# Mutating a minibinder against a bacterial DUF86 protein

The surface this binder covers is a stretch of neighboring helices and their adjoining loops, where nonpolar patches lie among glutamines, glutamates and arginines. It belongs to a bacterial DUF86 domain-containing protein, and our 83-residue minibinder meets it mainly with its first two helices.

Target sequence: MTQNDYIQNLANDLDLLEKSLSWLQRSYVICQRFGNREEYSADQFDAIEALTSRYARTSDILIQKIFRSIDKVELEDQGTMLDVVNRADKRGLFESIDEIRGIRDLRNKIAHEYSKEDLERLFEDVMRFTPRIHAIAGSVFAYCSRFGITRKEKA

Starting binder: QKSWTDIVIISLLEMIISLAENGGSRSMIYDLVKQLIKLLAKQAGGDGSSDSEEIEEIVDKLVKSKNEDEILEVLDEILEKRQ

The predicted pose of the binder on its target:
Amino acid sequence: MTQNDYIQNLANDLDLLEKSLSWLQRSYVICQRFGNREEYSADQFDAIEALTSRYARTSDILIQKIFRSIDKVELEDQGTMLDVVNRADKRGLFESIDEIRGIRDLRNKIAHEYSKEDLERLFEDVMRFTPRIHAIAGSVFAYCSRFGITRKEKA
Amino acid sequence: QKSWTDIVIISLLEMIISLAENGGSRSMIYDLVKQLIKLLAKQAGGDGSSDSEEIEEIVDKLVKSKNEDEILEVLDEILEKRQ
């Protein structure tokens, strides 16, 4: 693939990120109204499950897909996930490695935990980390403008 | 027509307002306000337009805010202008 092909792939990934963020934001605002309580209704649990699923999907797009896609545009060896995160750090895409580690740890918990009690603990963590996802996405969008990629309306 | 930066700013505004209205963590609110200020400052530095002056006024209001209520008034103003 050429660098122009990589740039087009990154543009497609950024469009996917925007759509995923929109769904995550919708769930976040809905669930924020529930507060922290000892019991949630069935409808509230459904909304929290949607929230956690959308968090996991968005974090994967951002960290697994987009950080690597930026590496490809810049013609860099991909290496391990640690190498990918270190390059993203040098680009200033997030505030600290600890932030990315926290986001990834929570994503992994969502993939492996399924009980009602697990979901309540995950809810608090997802509400804490979701704003961080938006901030990192903002940095990613700003960084990618250097490749000539900006948001465009779909005609 | 909104840029990606505009979309992120609007999302952060909605999150902060929702946290404040629903008894969310005060420390989280102030942390998000700091992130919002950083994004607004980047936007102000981008092209030196008349929007830059408006953004600088907003950042100054947020920095000078003494309490959560004053922050919320500024955030509501920002949200109304950007919707």

All structures and binding changes described here come from computation, not measurement. Each round mutates the baseline, meaning the best binder so far.

## Round 1: K42R

Problem: What happens when arginine replaces Lys42 in the binder's second helix?

Solution: K42R is predicted to be tolerated, leaving the baseline unchanged. Lysine only grazes target Ser139, whereas arginine rests against target Ala142, and binder Gln35 gains a hydrogen bond to target Glu95. These additions bring no evident advantage.

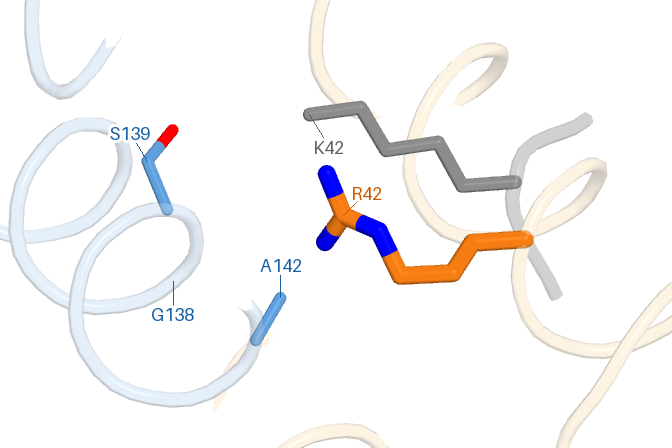
K42R beside target Gly138, Ser139 and Ala142, with the old side chain gray, the new one orange and target residues blue. Throughout, dashed lines are the polar contacts of just the one model drawn; the text counts only contacts that most of the models share.

## Round 2: I7V

Problem: Does one carbon matter at Ile7, in the binder's first helix?

Solution: I7V ranks far worse and is dropped. Isoleucine leans on target Arg151, but with valine the binder cannot be placed reliably. The extra carbon may provide important packing, although no dependable structure confirms this.

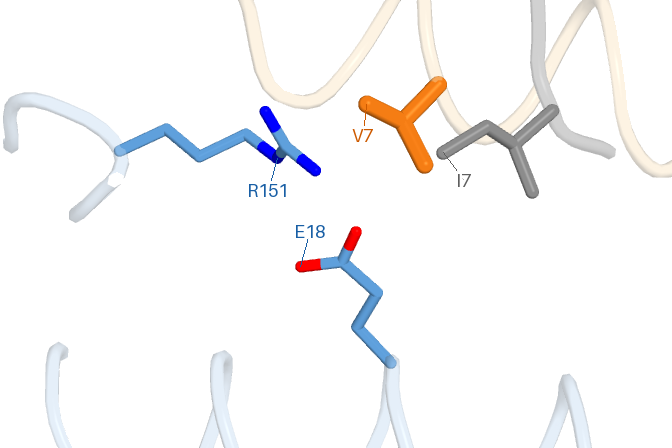
I7V with target Glu18 and Arg151.

## Round 3: E14K

Problem: How does the binder respond to a charge reversal at Glu14, midway along helix 1?

Solution: Predicted affinity decreases sharply with E14K, so glutamate stays. It accepts a hydrogen bond from target Gln25, which lysine hardly reaches. Binder Ser11 and Met15 also lose Gln25, and this disruption apparently outweighs new contacts with target Asp15 and His134.

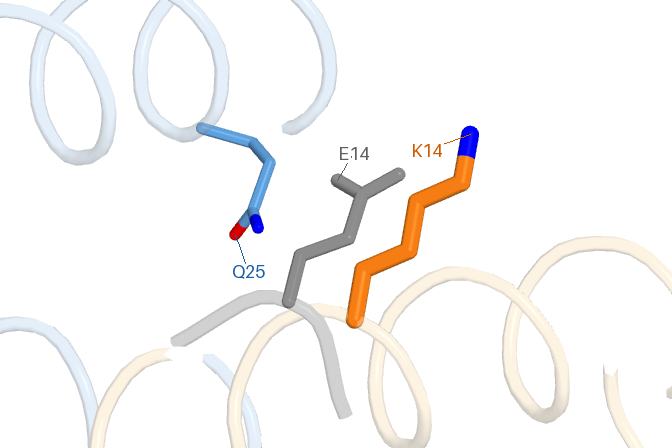
E14K next to target Gln25.

## Round 4: W4I, S18T, Q35M

Problem: What comes of combining W4I and S18T in helix 1 with Q35M in helix 2?

Solution: The set is disfavored by the calculation and discarded. Binder Trp4 spreads across target Leu14, Glu18, Phe141, Ile149, Thr150 and Arg151, hydrogen bonding to Glu18. Isoleucine retains only Phe141 and Arg151, and nearby binder residues release the target's Arg151 loop.

Binder Thr18 settles against target Gln32, and Met35 against target Pro131, Arg132 and Ala135. Losing the large ring is the likeliest cost, but the mutations are not tested separately.

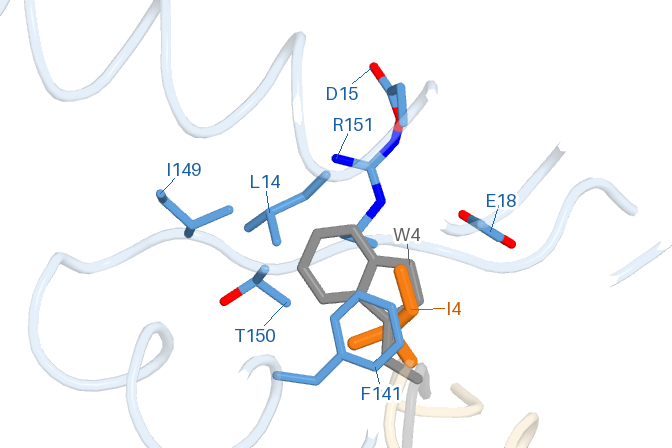
W4I among target Leu14, Glu18, Phe141 and Arg151.

## Round 5: K2I, W4Y, E57S

Problem: How do K2I in the opening loop, W4Y in helix 1 and E57S in helix 3 fare together?

Solution: They are predicted to boost binding and become the baseline. Binder Tyr4 covers most of tryptophan's patch, minus target Ile149 and the hydrogen bond to Glu18. Binder Ile2 preserves a backbone hydrogen bond to target Arg151, while position 57 has no lasting contact before or after. Binder Asn22 and Gln35 gain hydrogen bonds to target Gln32 and Glu95, respectively. No single mutation can claim the gain.

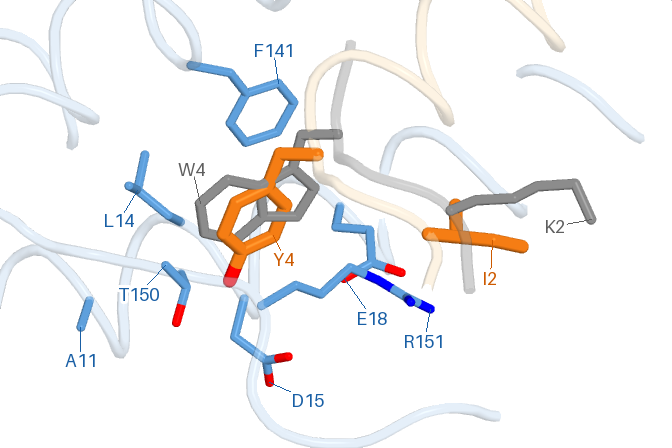
W4Y and K2I near target Leu14, Glu18, Phe141 and Arg151.

## Round 6: I7F, E14A, N22Q

Problem: What is the effect of I7F, E14A and N22Q along helix 1?

Solution: This variant ranks worse and is set aside. Binder Phe7 reaches target Leu21 and Ser22 but leaves Arg151. Binder Gln22 trades a hydrogen bond to target Gln32 for contact with Arg33. Alanine cannot make glutamate's hydrogen bond to target Gln25, and binder Ser11 loses that partner too. As in round 3, releasing Gln25 may contribute.

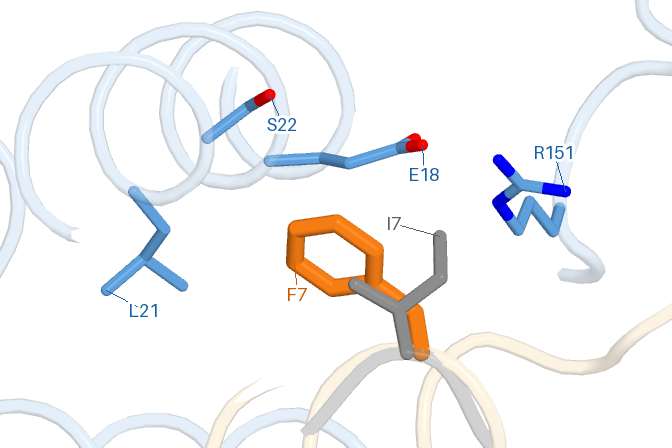
I7F with target Glu18, Leu21, Ser22 and Arg151.

## Round 7: K34M

Problem: Does removing the charge of binder Lys34, in helix 2, change anything?

Solution: K34M ranks about the same and is not adopted. Neither side chain engages the target consistently, which probably explains the indifference.

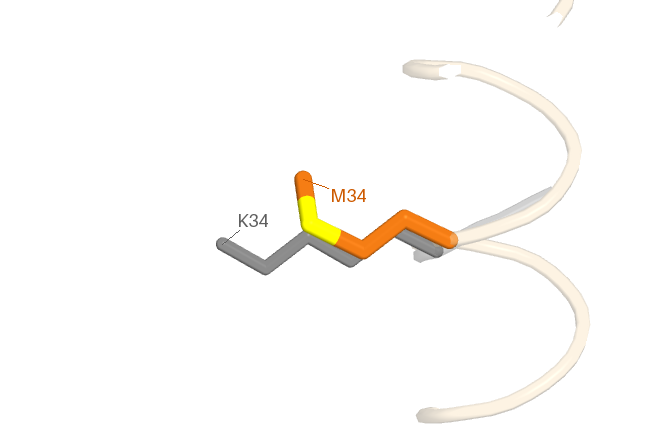
K34M, with no target residue near enough to show.

## Round 8: S3W

Problem: What does a bulky tryptophan do in place of Ser3 in the binder's opening loop?

Solution: S3W is predicted to diminish binding, so serine remains. Serine brushes target Arg151, while tryptophan finds no stable partner and the binder shifts. Binder Asp6 gains a salt bridge to Arg151, but Ile2 loses its backbone bond there, and Tyr4 leaves target Leu14 and Glu18. The cost plausibly comes from unsettling these neighbors.

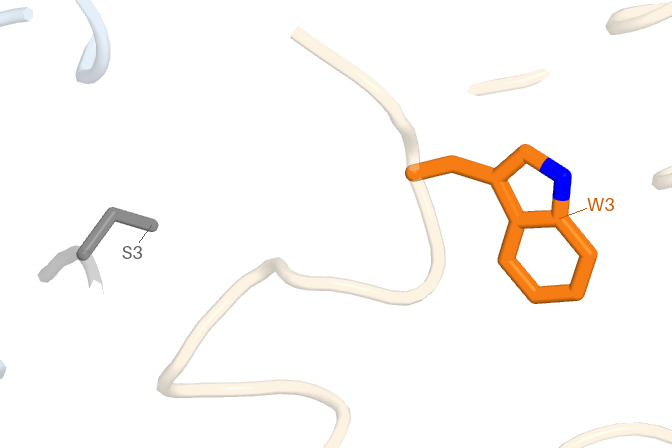
S3W, with the old binder overlaid on the new pose and no target residue within range.

## Round 9: I2Y

Problem: How does an aromatic ring compare with Ile2 in the same binder loop?

Solution: Predicted affinity holds steady with I2Y, and the baseline keeps isoleucine. Binder Ile7 slips off target Glu18, but position 2 still hydrogen bonds to target Arg151. That bond uses the backbone, so the side chain probably matters little.

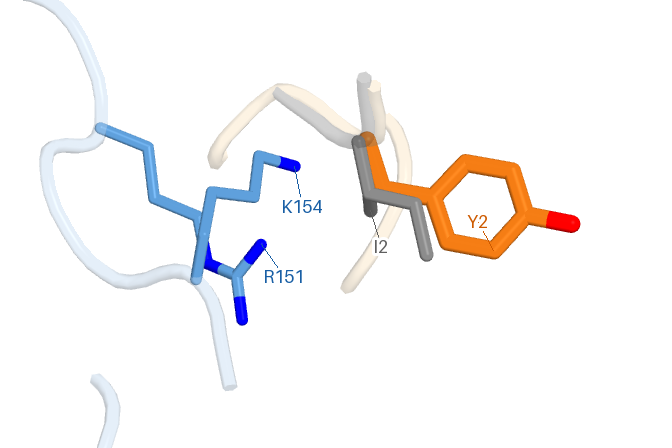
I2Y near target Arg151 and Lys154.

## Round 10: Y4W

Problem: What if binder position 4 returns to tryptophan?

Solution: Y4W is predicted to be tolerated, without displacing the baseline. Contact with target Ile149 and the hydrogen bond to Glu18 both return. Either ring seems sufficient for this patch, suggesting that tyrosine alone does not explain round 5.

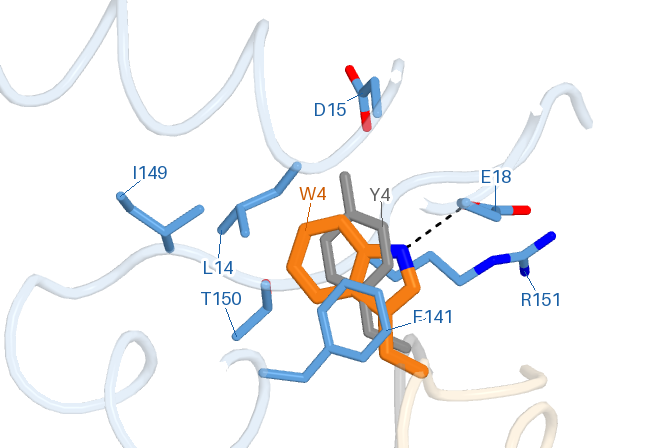
Y4W among target Leu14, Glu18, Phe141, Ile149 and Arg151.

## Round 11: L12D, L19I, D31S

Problem: Where do L12D and L19I in helix 1, plus D31S in helix 2, leave the design?

Solution: The calculation strongly disfavors them, and none is kept. In the baseline, binder Leu12 skims target His134, Leu19 lies against target Gln32, and Asp31 forms a salt bridge with target Arg132. The variant has no trustworthy placement. Partly burying a charge at position 12 could be costly, but the cause is unresolved.

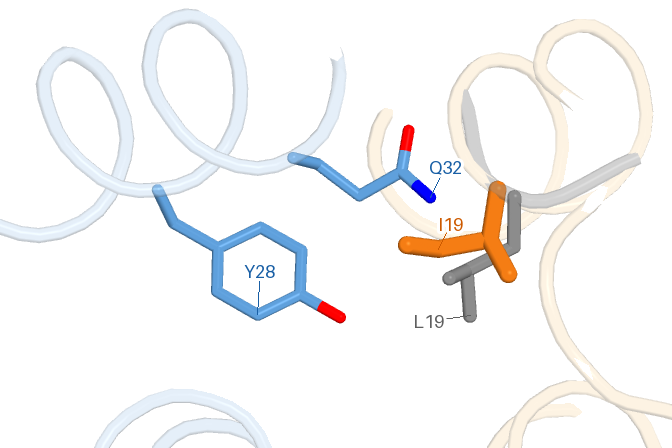
L19I overlaid on the earlier pose, beside target Tyr28 and Gln32.

## Round 12: S11M

Problem: What follows when the binder's small Ser11, in helix 1, becomes methionine?

Solution: Predicted affinity increases, and S11M joins the baseline. Serine engages only target Gln25. Methionine keeps that packing and backbone hydrogen bond while extending to target Leu21, Ser22 and His134. Its flexible, nonpolar chain likely fills space that serine leaves empty. Meanwhile, binder Gln35 switches its hydrogen bond from target Glu95 to the Pro131 backbone.

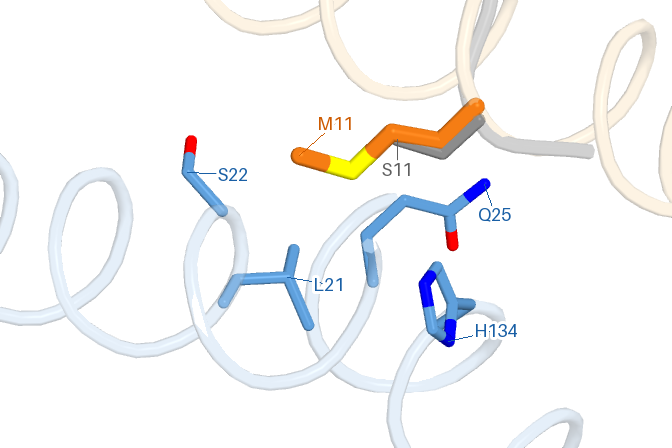
S11M with target Leu21, Ser22, Gln25 and His134.

## Round 13: Q1S, M28F, D31Q

Problem: How does Q1S at the binder's tip combine with M28F and D31Q in helix 2?

Solution: The trio is predicted to be damaging and is dropped. Position 1 stays marginal. Binder Phe28 presses on target Met127 and Arg128, where methionine only brushes Tyr28 and Met127. Neutral Gln31 forfeits the salt bridge to target Arg132, and binder Gln35 loses its bond to target Pro131. This round cannot apportion the blame.

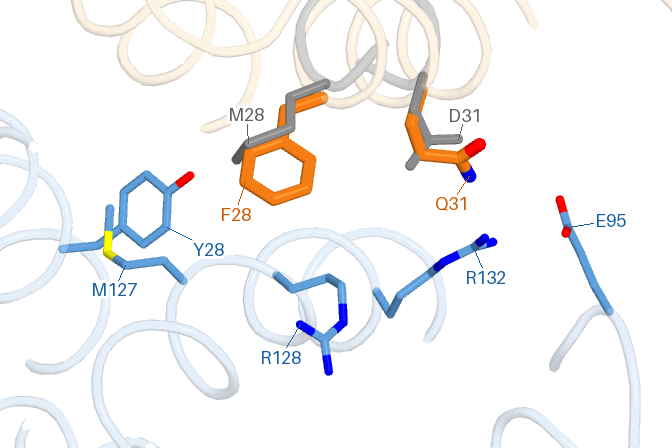
M28F and D31Q near target Tyr28, Met127, Arg128 and Arg132.

## Round 14: L12M, S27E, Q35S

Problem: What results from L12M in helix 1 alongside S27E and Q35S in helix 2?

Solution: The combination ranks better and becomes the baseline. Binder Met12 nestles against target His134 and Ala135, where leucine had little reach. Binder Ser35 hydrogen bonds to target Arg132, replacing glutamine's contacts with Pro131 and Ala135. Position 27 still lacks a steady partner.

Elsewhere, binder Met15 gains target Thr130, and binder Lys42 hydrogen bonds to target Ser139 and the Gly92 backbone. Binder Asp31 loses its salt bridge, so a closer overall fit may compensate.

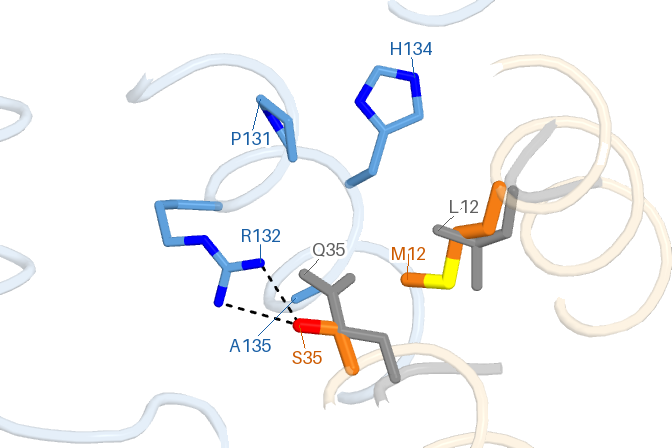
Q35S and L12M with target Pro131, Arg132, His134 and Ala135.

## Round 15: M28F

Problem: What does M28F do on its own?

Solution: It is disfavored by the calculation, so binder Met28 stays. Methionine now sits against target Met127, whereas phenylalanine contacts Arg128 instead. A rigid ring may suit this spot less than a flexible chain, which also fits round 13.

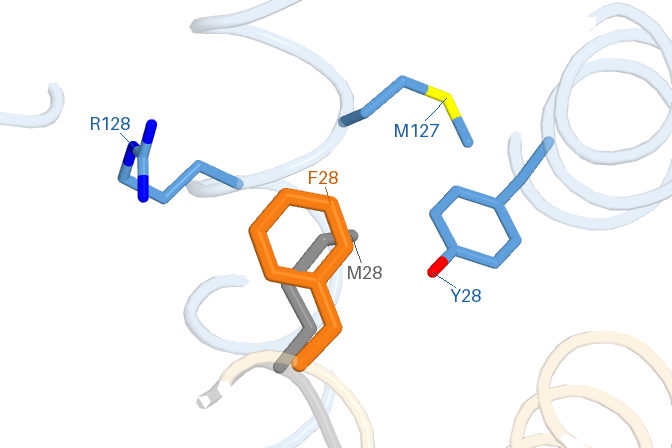
M28F beside target Tyr28, Met127 and Arg128.

## Round 16: S3E, M15K, L19N

Problem: How does the binder respond to S3E in its loop with M15K and L19N in helix 1?

Solution: These mutations are predicted to diminish binding greatly and are rejected. Binder Met15 normally lies among target Tyr28, Thr130, Pro131 and His134, with Leu19 on target Gln32 and Ser3 grazing target Arg151. The variant sits differently, and none of its new residues holds a contact. Replacing nonpolar packing with charged or polar groups is a plausible cause.

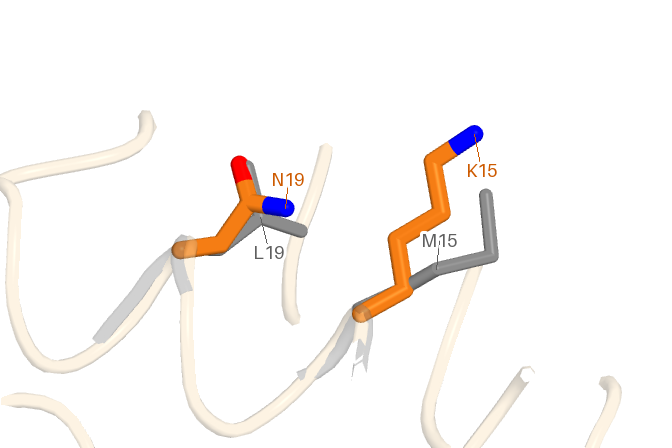
M15K and L19N, with the old binder overlaid on the new pose and no target residue close enough to draw.

## Round 17: I2W, M11N, K38R

Problem: What do I2W in the loop, M11N in helix 1 and K38R in helix 2 add up to?

Solution: Predicted affinity decreases, and the baseline stands. Binder Trp2 makes a backbone bond to target Arg151, and Arg38 preserves lysine's salt bridge to target Glu95. Binder Asn11 keeps target Gln25 and His134, even hydrogen bonding to the latter, but loses Leu21 and Ser22. Given round 12, that lost packing is the leading suspect.

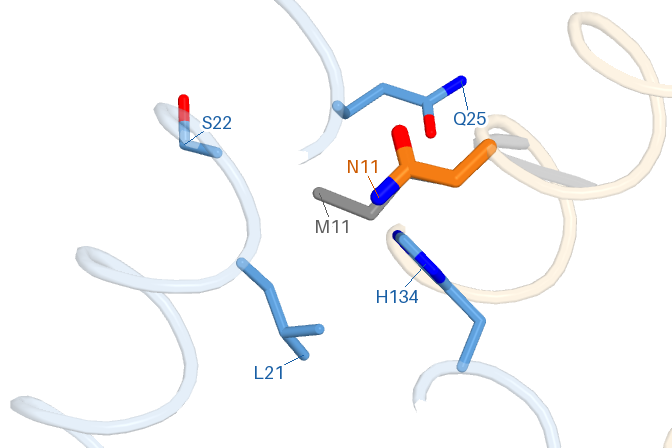
M11N with target Leu21, Ser22, Gln25 and His134.

## The resulting design

The best design comes from round 14. It carries K2I, W4Y, S11M, L12M, S27E, Q35S and E57S, ranks far better than the start, and has a confidently predicted interface.

Final binder: QISYTDIVIIMMLEMIISLAENGGSREMIYDLVKSLIKLLAKQAGGDGSSDSEEIESIVDKLVKSKNEDEILEVLDEILEKRQ

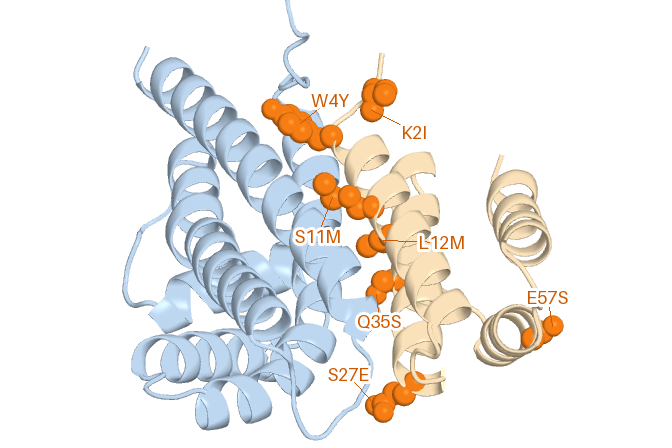
The whole complex, with the target pale blue, the binder pale orange and side chains that differ from the start as orange spheres.

## What this target wants

The predictions favor a nonpolar face on binder helix 1. It features tyrosine or tryptophan at position 4 against target Leu14 and Phe141, isoleucine at 7 against target Arg151, and methionines at 11, 12 and 15 around target His134. Among those methionines, only Met11 is tested alone.

Polar contacts complete the preferred interface: binder Glu14 with target Gln25, Ser35 with target Arg132, and a positive side chain at 38 with target Glu95. Binder position 28 prefers methionine to phenylalanine, while 2, 34 and 42 tolerate the single swaps tried.

The calculations argue against shortening binder Ile7, reversing the charge at 14 or putting tryptophan at 3. Less directly, they also discourage polar or charged replacements at 11, 12, 15 and 19.